# Fitting a nanobody to a winged-helix domain of SelB

How does a binder cover hydrophobic side chains without stranding the charges and backbone groups among them? That is the problem posed by a patch of helices and loops on the target, a Clostridia protein containing the fourth winged-helix domain of elongation factor SelB.

Target sequence: MLKTRILEKNCYEEAKKLIYDYIKKNGSITAAQWRDLLNTSRKYAVALLENFDSIKLTKRIDDKRVLQD

Starting nanobody: QVQLVESGGGLVQTGDSLRLSCAASGRDGIIFAMGWFRQAPGKERELVAAISWIGGETYYADFAKGRFTISRDNAKNMLYLRMSSLKPEDTAVYYCAALVLTLRGGKPEHEFYWGQGTQVTVSS

In silico complex, binder last:
């Protein structure tokens, strides 16, 4: 099967870059903003945010996430 | 799970244009890329064009450059392929495909989903 950079990308690493860039520019992100950015369900958006919290990329503060230093 | 349904195929003449559509549903994951593949009888399935879902970056196979345009409508979850200047060698089944990130037990996994295909036949 033919593959290209677009179809062989590491989606998880791309997601980490996406949330990092968003928070760096905007200060924080809500689950709703993340869901809309990913064009996915709230369930999967929140699950990915929880993963990012667990690896200490993000930190939950009330209803939003910030980068964890 | 993600479900992909293609439409827009048919029988056309050399030089005609045709627009293929792909509806994505069942948002059980995060779509990161979509693309069109084709398979002619006796040949391997080959990439036609791909688009990054979030950033919109596109890729085209050499045979498609200048003749085909991939596009998307994120609000409607639709992927399109506009094909112009069609030739008999473009005759194939065209498949929609999606690269999806899922979380299974909290573990990120990549999955590749396919549509059922739509036949395009270009006569001389």
């Amino acid at each position: 099967m033919l593959k290209t950079r677009i179809l062989e990308k590491n989606c998880y690493e791309e997601a980490k870059k996406l949330i990092y860039d968003y928070i760096k520019k905007n200060g924080s992100i809500t689950a709703a903003q993340w869901r809309d950015l990913l064009n996915t369900s709230r369930k999967y958006a929140v699950a990915l945010l929880e993963n990012f919290d667990s690896i200490k990329l993000t930190k939950r503060i009330d209803d939003k996430r910030v980068l964890q230093d | 799970q993600v479900q992909l349904v293609e439409s827009g195929g048919g029988l056309v003449q050399t030089g005609d244009s045709l627009r293929l559509s792909c509806a994505a549903s069942g948002r059980d994951g995060i779509i990161f890329a979509m693309g069109w593949f084709r398979q002619a009888p006796g040949k391997e399935r080959e990439l036609v064009a791909a688009i990054s879902w979030i950033g919109g970056e596109t890729y085209y196979a050499d045979f498609a450059k200048g003749r085909f345009t991939i596009s998307r409508d994120n609000a409607k979850n639709m992927l399109y392929l506009r094909m112009s200047s069609l030739k008999p060698e473009d005759t194939a089944v065209y498949y929609c495909a999606a690269l999806v990130l899922t979380l299974r037990g909290g573990k990120p996994e990549h999955e590749f989903y396919w549509g059922q295909g739509t036949q395009v036949t270009v006569s001389s």

All structures and outcomes here come from a model's predictions, and none is measured. Residues are numbered sequentially along each chain, not by an antibody scheme. Every substitution is in the binder, whose three variable loops are called CDR1, CDR2 and CDR3.

## Round 1: G55R and L99I

Gly55 in CDR2 has no steady partner, while Leu99 in CDR3 rests on target Leu7 and Cys11. What happens with arginine and isoleucine in their places?

Result: Predicted binding is weaker than at the start. Arg55 only grazes target Glu14, and Ile99 trades target Cys11 for Glu8. The binder's His110 loses a hydrogen bond to the target backbone, a plausible cost that cannot be assigned to either substitution.

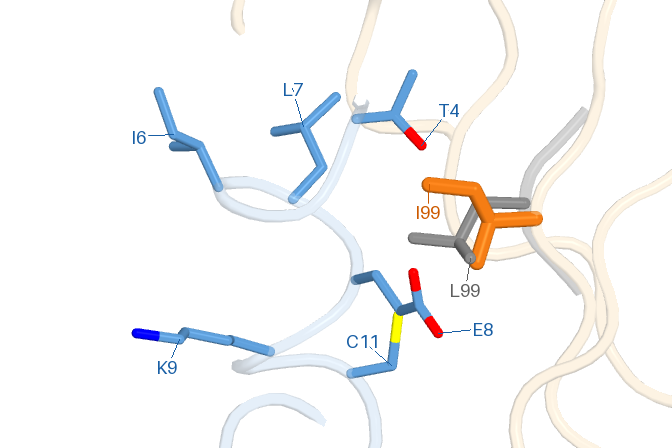
L99I near target Leu7, Glu8 and Cys11, with the old side chain gray, the new one orange and target residues blue. Dashes in these pictures mark polar contacts in a single prediction; the text follows the consensus of the predictions, so the two can differ.

## Round 2: P108S

Pro108 in CDR3 lies against target Tyr12. How does a small, polar serine compare?

Result: The modelled interaction gets weaker. Ser108 finds no lasting contact, and the binder shifts, bringing its Glu57 near the like charge of target Glu14. Proline probably provides both a nonpolar surface and a stiffer loop.

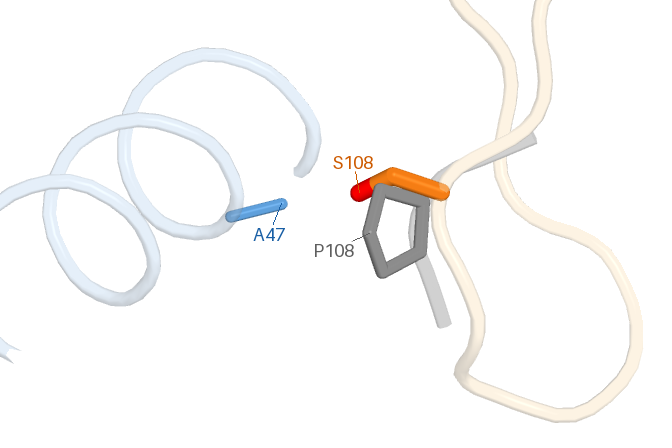
P108S near target Ala47, with the old binder overlaid on the new pose.

## Round 3: G29N

Gly29 in CDR1 brushes target Thr40 and Tyr44. What does an asparagine side chain do here?

Result: The variant scores below the start, although Asn29 makes a backbone hydrogen bond to target Thr40. The contacts do not explain the drop.

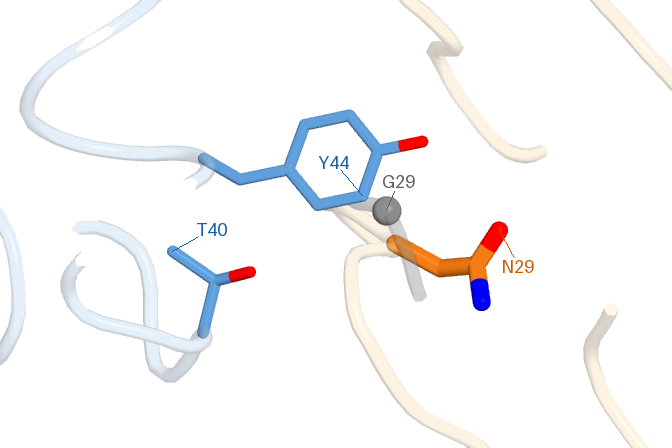
G29N beside target Thr40 and Tyr44.

## Round 4: L99F

What if Leu99, which touches target Leu7 and Cys11, becomes an aromatic phenylalanine?

Result: The substitution is predicted to be damaging. Phe99 meets target Leu7 and Glu8, and the binder's Ala33 leaves target Ile6, as in round 1. The ring may be too bulky for its neighbors to stay seated.

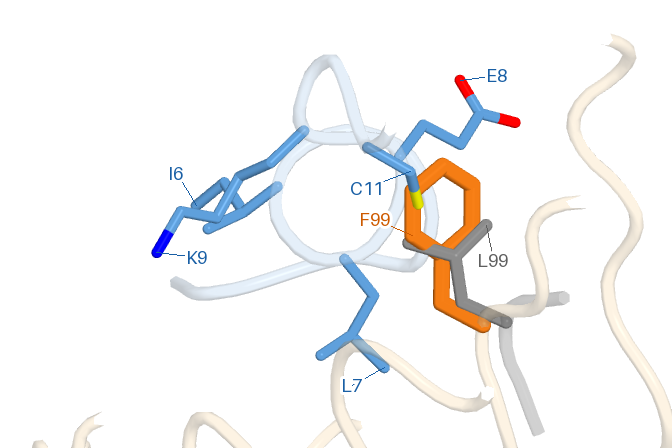
L99F among target Ile6, Leu7, Glu8 and Cys11.

## Round 5: F32Y

Phe32 in CDR1 covers target Cys11, Glu14 and Ala15. What comes of adding a hydroxyl to its ring?

Result: This is a poorer predicted binder. Tyr32 hydrogen-bonds to target Glu14 but gives up Ala15. The new bond may not repay the lost packing and the cost of stripping water from polar groups.

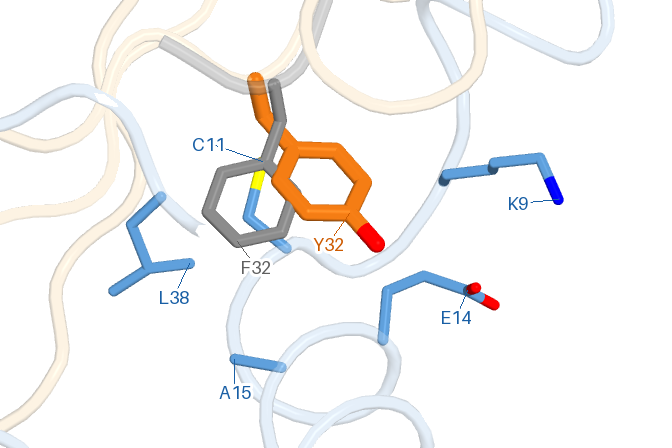
F32Y beside target Cys11, Glu14 and Ala15.

## Round 6: L99I and H110N

Leu99 touches target Leu7 and Cys11. His110, also in CDR3, lies against target Asn10 and Cys11 and hydrogen-bonds to the latter's backbone. How do isoleucine and asparagine fare together?

Result: Predicted binding is stronger, and this becomes the best design so far. Ile99 keeps target Leu7, while Asn110 bonds to the backbone of both target Lys9 and Cys11. A compact amide that can donate and accept hydrogen bonds plausibly suits this stretch, though neither substitution is tested alone.

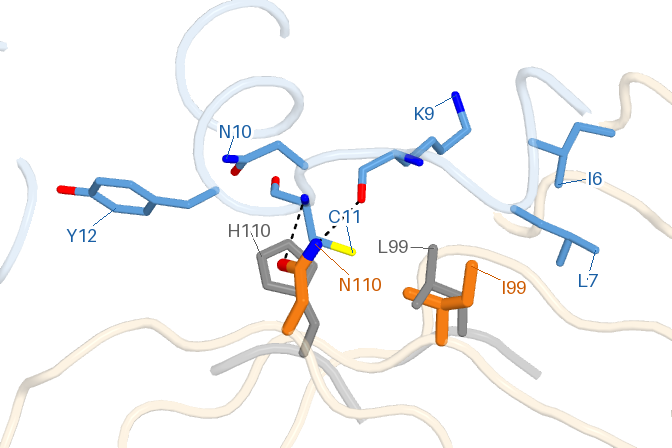
H110N and L99I near target Leu7, Lys9 and Cys11.

## Round 7: I30F and L103R

Ile30 in CDR1 sits among target Leu38, Thr40 and Tyr44, and Leu103 in CDR3 meets target Ala47 and Leu48. What follows from a ring at the first position and a charge at the second?

Result: The variant scores far below the best design so far. The binder cannot be placed reliably, so its new contacts are unknown. Crowding by phenylalanine or a charge on a hydrophobic patch could each be responsible.

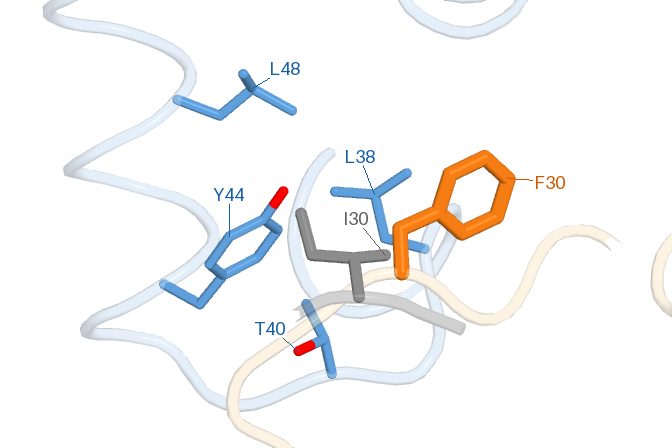
I30F with target Leu38, Thr40, Tyr44 and Leu48.

## Round 8: F32V

What if Phe32, spanning target Cys11, Glu14 and Ala15, shrinks to valine?

Result: The modelled interaction gets much weaker. Val32 reaches only target Cys11, and the binder's Leu101 loses target Leu48. Together with the tyrosine variant, this suggests that the position needs the reach of a ring without a polar tip.

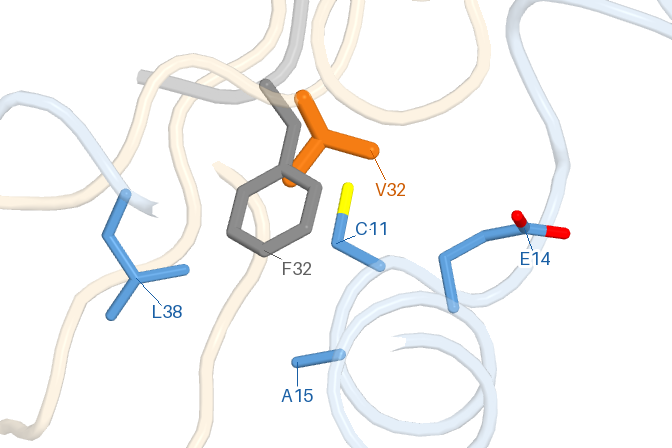
F32V near target Cys11, Glu14 and Ala15.

## Round 9: G29P and S52A

Gly29 skims target Thr40 and Tyr44, as Ser52 in CDR2 does target Ile6 and Lys9. How do proline and alanine compare?

Result: Predicted binding is weaker. Pro29 still brushes target Thr40 and Ala52 target Ile6, but the binder's Asp28 loses its backbone hydrogen bond to target Tyr44. Given round 3, CDR1 may need glycine's flexibility, though S52A could also contribute.

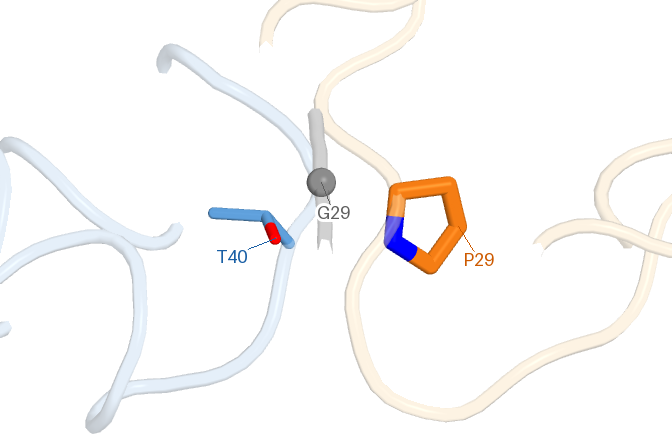
G29P beside target Thr40.

## Round 10: T58E and L101F

Thr58 in CDR2 just reaches target Ile6, while Leu101 in CDR3 nestles among target Cys11, Tyr12 and Leu48. What do glutamate and phenylalanine change?

Result: The pair is predicted to be severely damaging. Glu58 has no steady partner, and Phe101 loses target Cys11. The binder's Leu103 and Asn110 also let go of target Leu48 and Lys9, respectively. The ring may displace CDR3, but its effect cannot be separated from that of T58E.

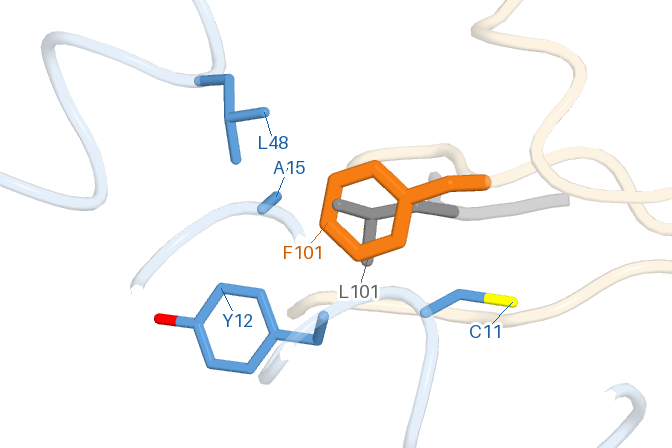
L101F among target Cys11, Tyr12 and Leu48.

## Round 11: S52V and Y59R

In CDR2, Ser52 lightly contacts target Ile6 and Lys9, and Tyr59 grazes the same Ile6. What happens with valine and arginine?

Result: The design is a poorer predicted binder. Val52 makes no stable contact, and Arg59 only skims target Arg5 and Ile6. The binder's Asp28 and Ile30 both lose target Tyr44, which may account for the decline.

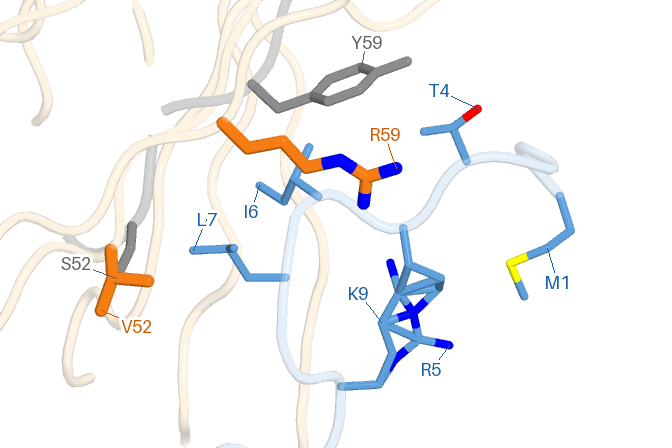
Y59R and S52V near target Arg5, Ile6 and Lys9.

## Round 12: E57D and P108T

Glu57 in CDR2 now makes glancing contact with target Ile6, and Pro108 leans on target Tyr12. How do a shorter acid and a threonine fare?

Result: The variant scores below the best design so far. Asp57 and Thr108 keep the same partners, so the contacts offer no explanation. Losing proline's rigidity would be consistent with round 2.

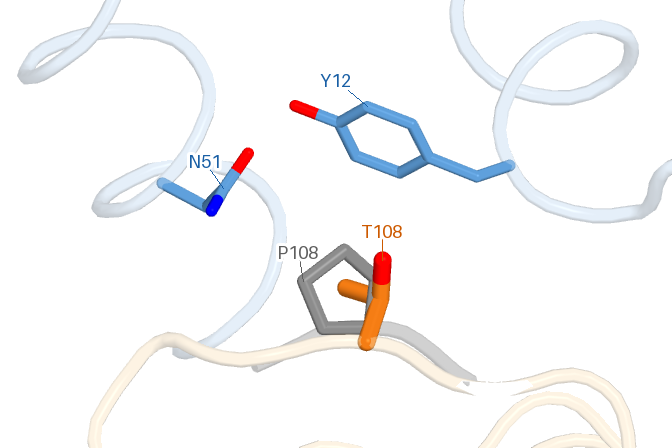
P108T beside target Tyr12 and Asn51.

## Round 13: F112V

Phe112 in CDR3 rests on target Leu7. What does the smaller valine do there?

Result: The modelled interaction gets stronger, and F112V is carried forward. Val112 still touches target Leu7, although the binder's Ile99 no longer does. The binder's Phe32 and Ala33 gain target Lys9, and its Leu47 gains target Lys3. Less bulk may let the neighboring surfaces settle together.

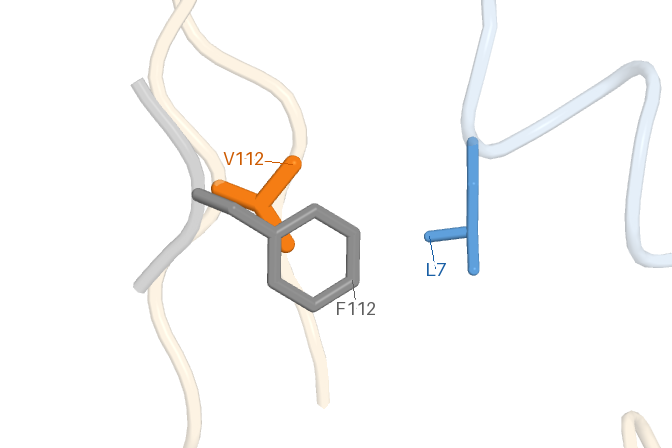
F112V beside target Leu7.

## Round 14: L101M

What if Leu101, between target Cys11, Tyr12 and Leu48, becomes an unbranched methionine?

Result: Predicted binding is weaker. Met101 keeps those partners, but the binder's Arg27 loses a backbone hydrogen bond to target Tyr44, and its Asn110 leaves target Asn10. Leucine's shape probably matters here as well as its hydrophobicity.

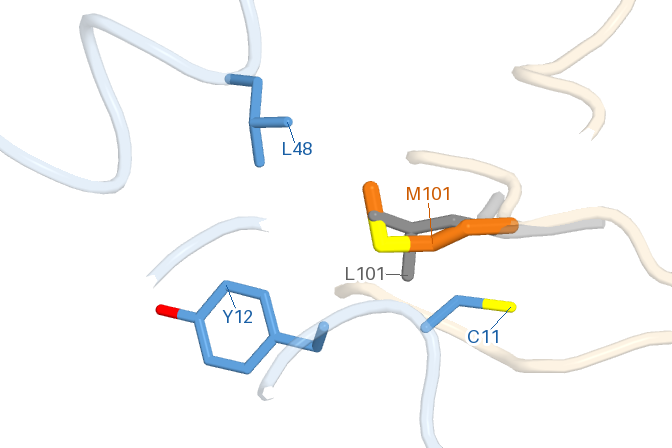
L101M among target Cys11, Tyr12 and Leu48.

## Round 15: F32W and N110L

Phe32 now touches target Lys9, Cys11, Glu14 and Ala15, while Asn110 bonds to the target backbone at Lys9 and Cys11. How do a larger ring and a nonpolar leucine compare?

Result: This is a far poorer predicted binder. The nanobody shifts, Trp32 retains only target Cys11 and Ala15, and Leu110 lies against target Glu8. Leucine's side chain cannot form hydrogen bonds, a likely cost, and tryptophan's bulk may add to it.

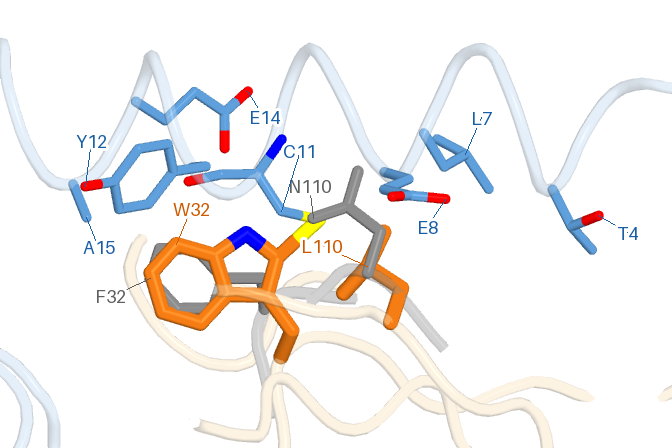
F32W and N110L near target Glu8, Cys11 and Ala15.

## Round 16: A33I and E111Y

Ala33 in CDR1 touches target Ile6 and Lys9, whereas Glu111 in CDR3 has no regular partner. What comes of isoleucine and tyrosine?

Result: The pair is predicted to be advantageous and joins the best design so far. Ile33 keeps alanine's partners, and Tyr111 makes no steady contact. The binder's Ile99 regains target Leu7, while it and Phe32 leave target Lys9. Isoleucine may fill the space better, but an indirect effect of Tyr111 is also possible.

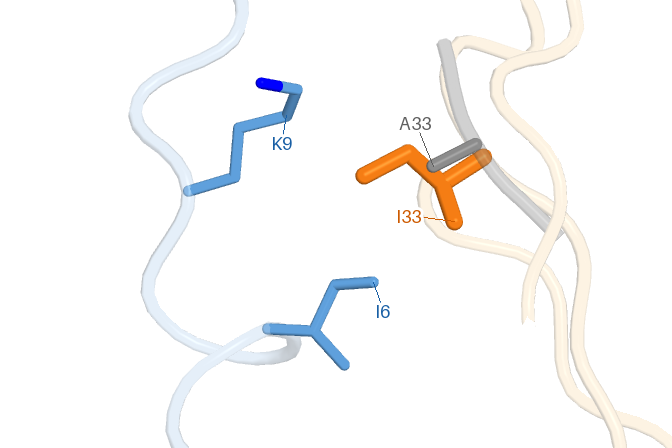
A33I beside target Ile6 and Lys9.

## Round 17: P108I and N110K

Pro108 now meets target Tyr12 and Asn51, and Asn110 bonds to the target backbone at Lys9 and Cys11. What happens with isoleucine and lysine?

Result: Predicted binding is much weaker. Ile108 trades target Tyr12 for Leu48, and the binder's Leu101 also loses that tyrosine. Lys110 bonds to the target backbone at Leu7 and Lys9, leaving Cys11. Either substitution may pull CDR3 out of alignment.

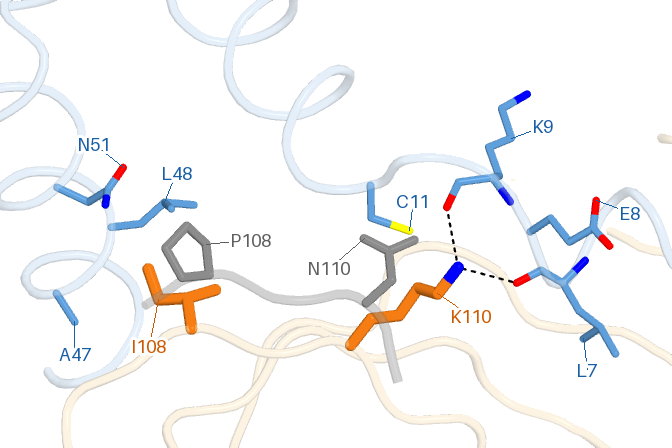
N110K and P108I near target Leu7, Lys9, Leu48 and Asn51.

## The final design

The overall best comes from round 16 and carries A33I, L99I, H110N, E111Y and F112V. It is a far better predicted binder than the start, and its interface is modelled with confidence.

Final sequence: QVQLVESGGGLVQTGDSLRLSCAASGRDGIIFIMGWFRQAPGKERELVAAISWIGGETYYADFAKGRFTISRDNAKNMLYLRMSSLKPEDTAVYYCAAIVLTLRGGKPENYVYWGQGTQVTVSS

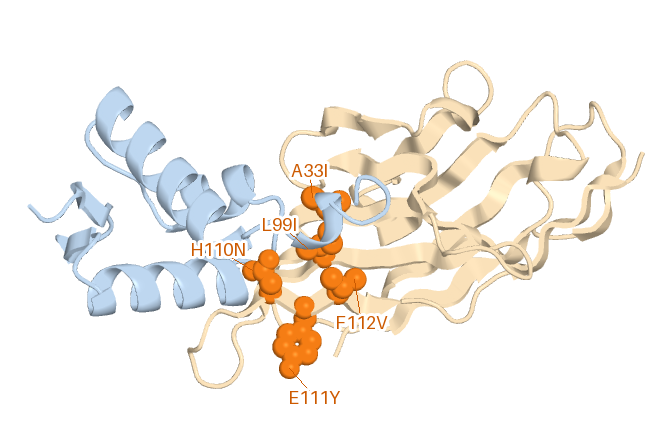
The final complex, with the target pale blue, the binder pale orange and the side chains that differ from the start as orange spheres.

## What does this target want from a binder?

The predictions favor closely sized hydrophobic side chains around a polar anchor. That anchor is the binder's Asn110, whose short amide bonds to the target backbone at Lys9 and Cys11. Nearby, the preferred residues are phenylalanine at binder position 32, over target Cys11, Glu14 and Ala15, and leucine at 101, among target Cys11, Tyr12 and Leu48.

Target Ile6 and Leu7 appear to suit branched aliphatic side chains, supplied by the binder's Ile33, Ile99 and Val112, with support from its Phe37, Tyr59 and Trp114. The binder's Ile30 and Leu103 together cover target Leu38, Tyr44 and Leu48 and seem best left aliphatic. Its Gly29 and Pro108 are also favored, perhaps because they set the shapes of their loops.

The predictions argue against a ring at binder position 99 or 101, a smaller or more polar residue at 32, and leucine or lysine at 110, although some of this evidence comes from paired substitutions. They also caution against adding hydrogen bonds for their own sake: those gained at binder positions 29 and 32 both come with weaker predicted binding.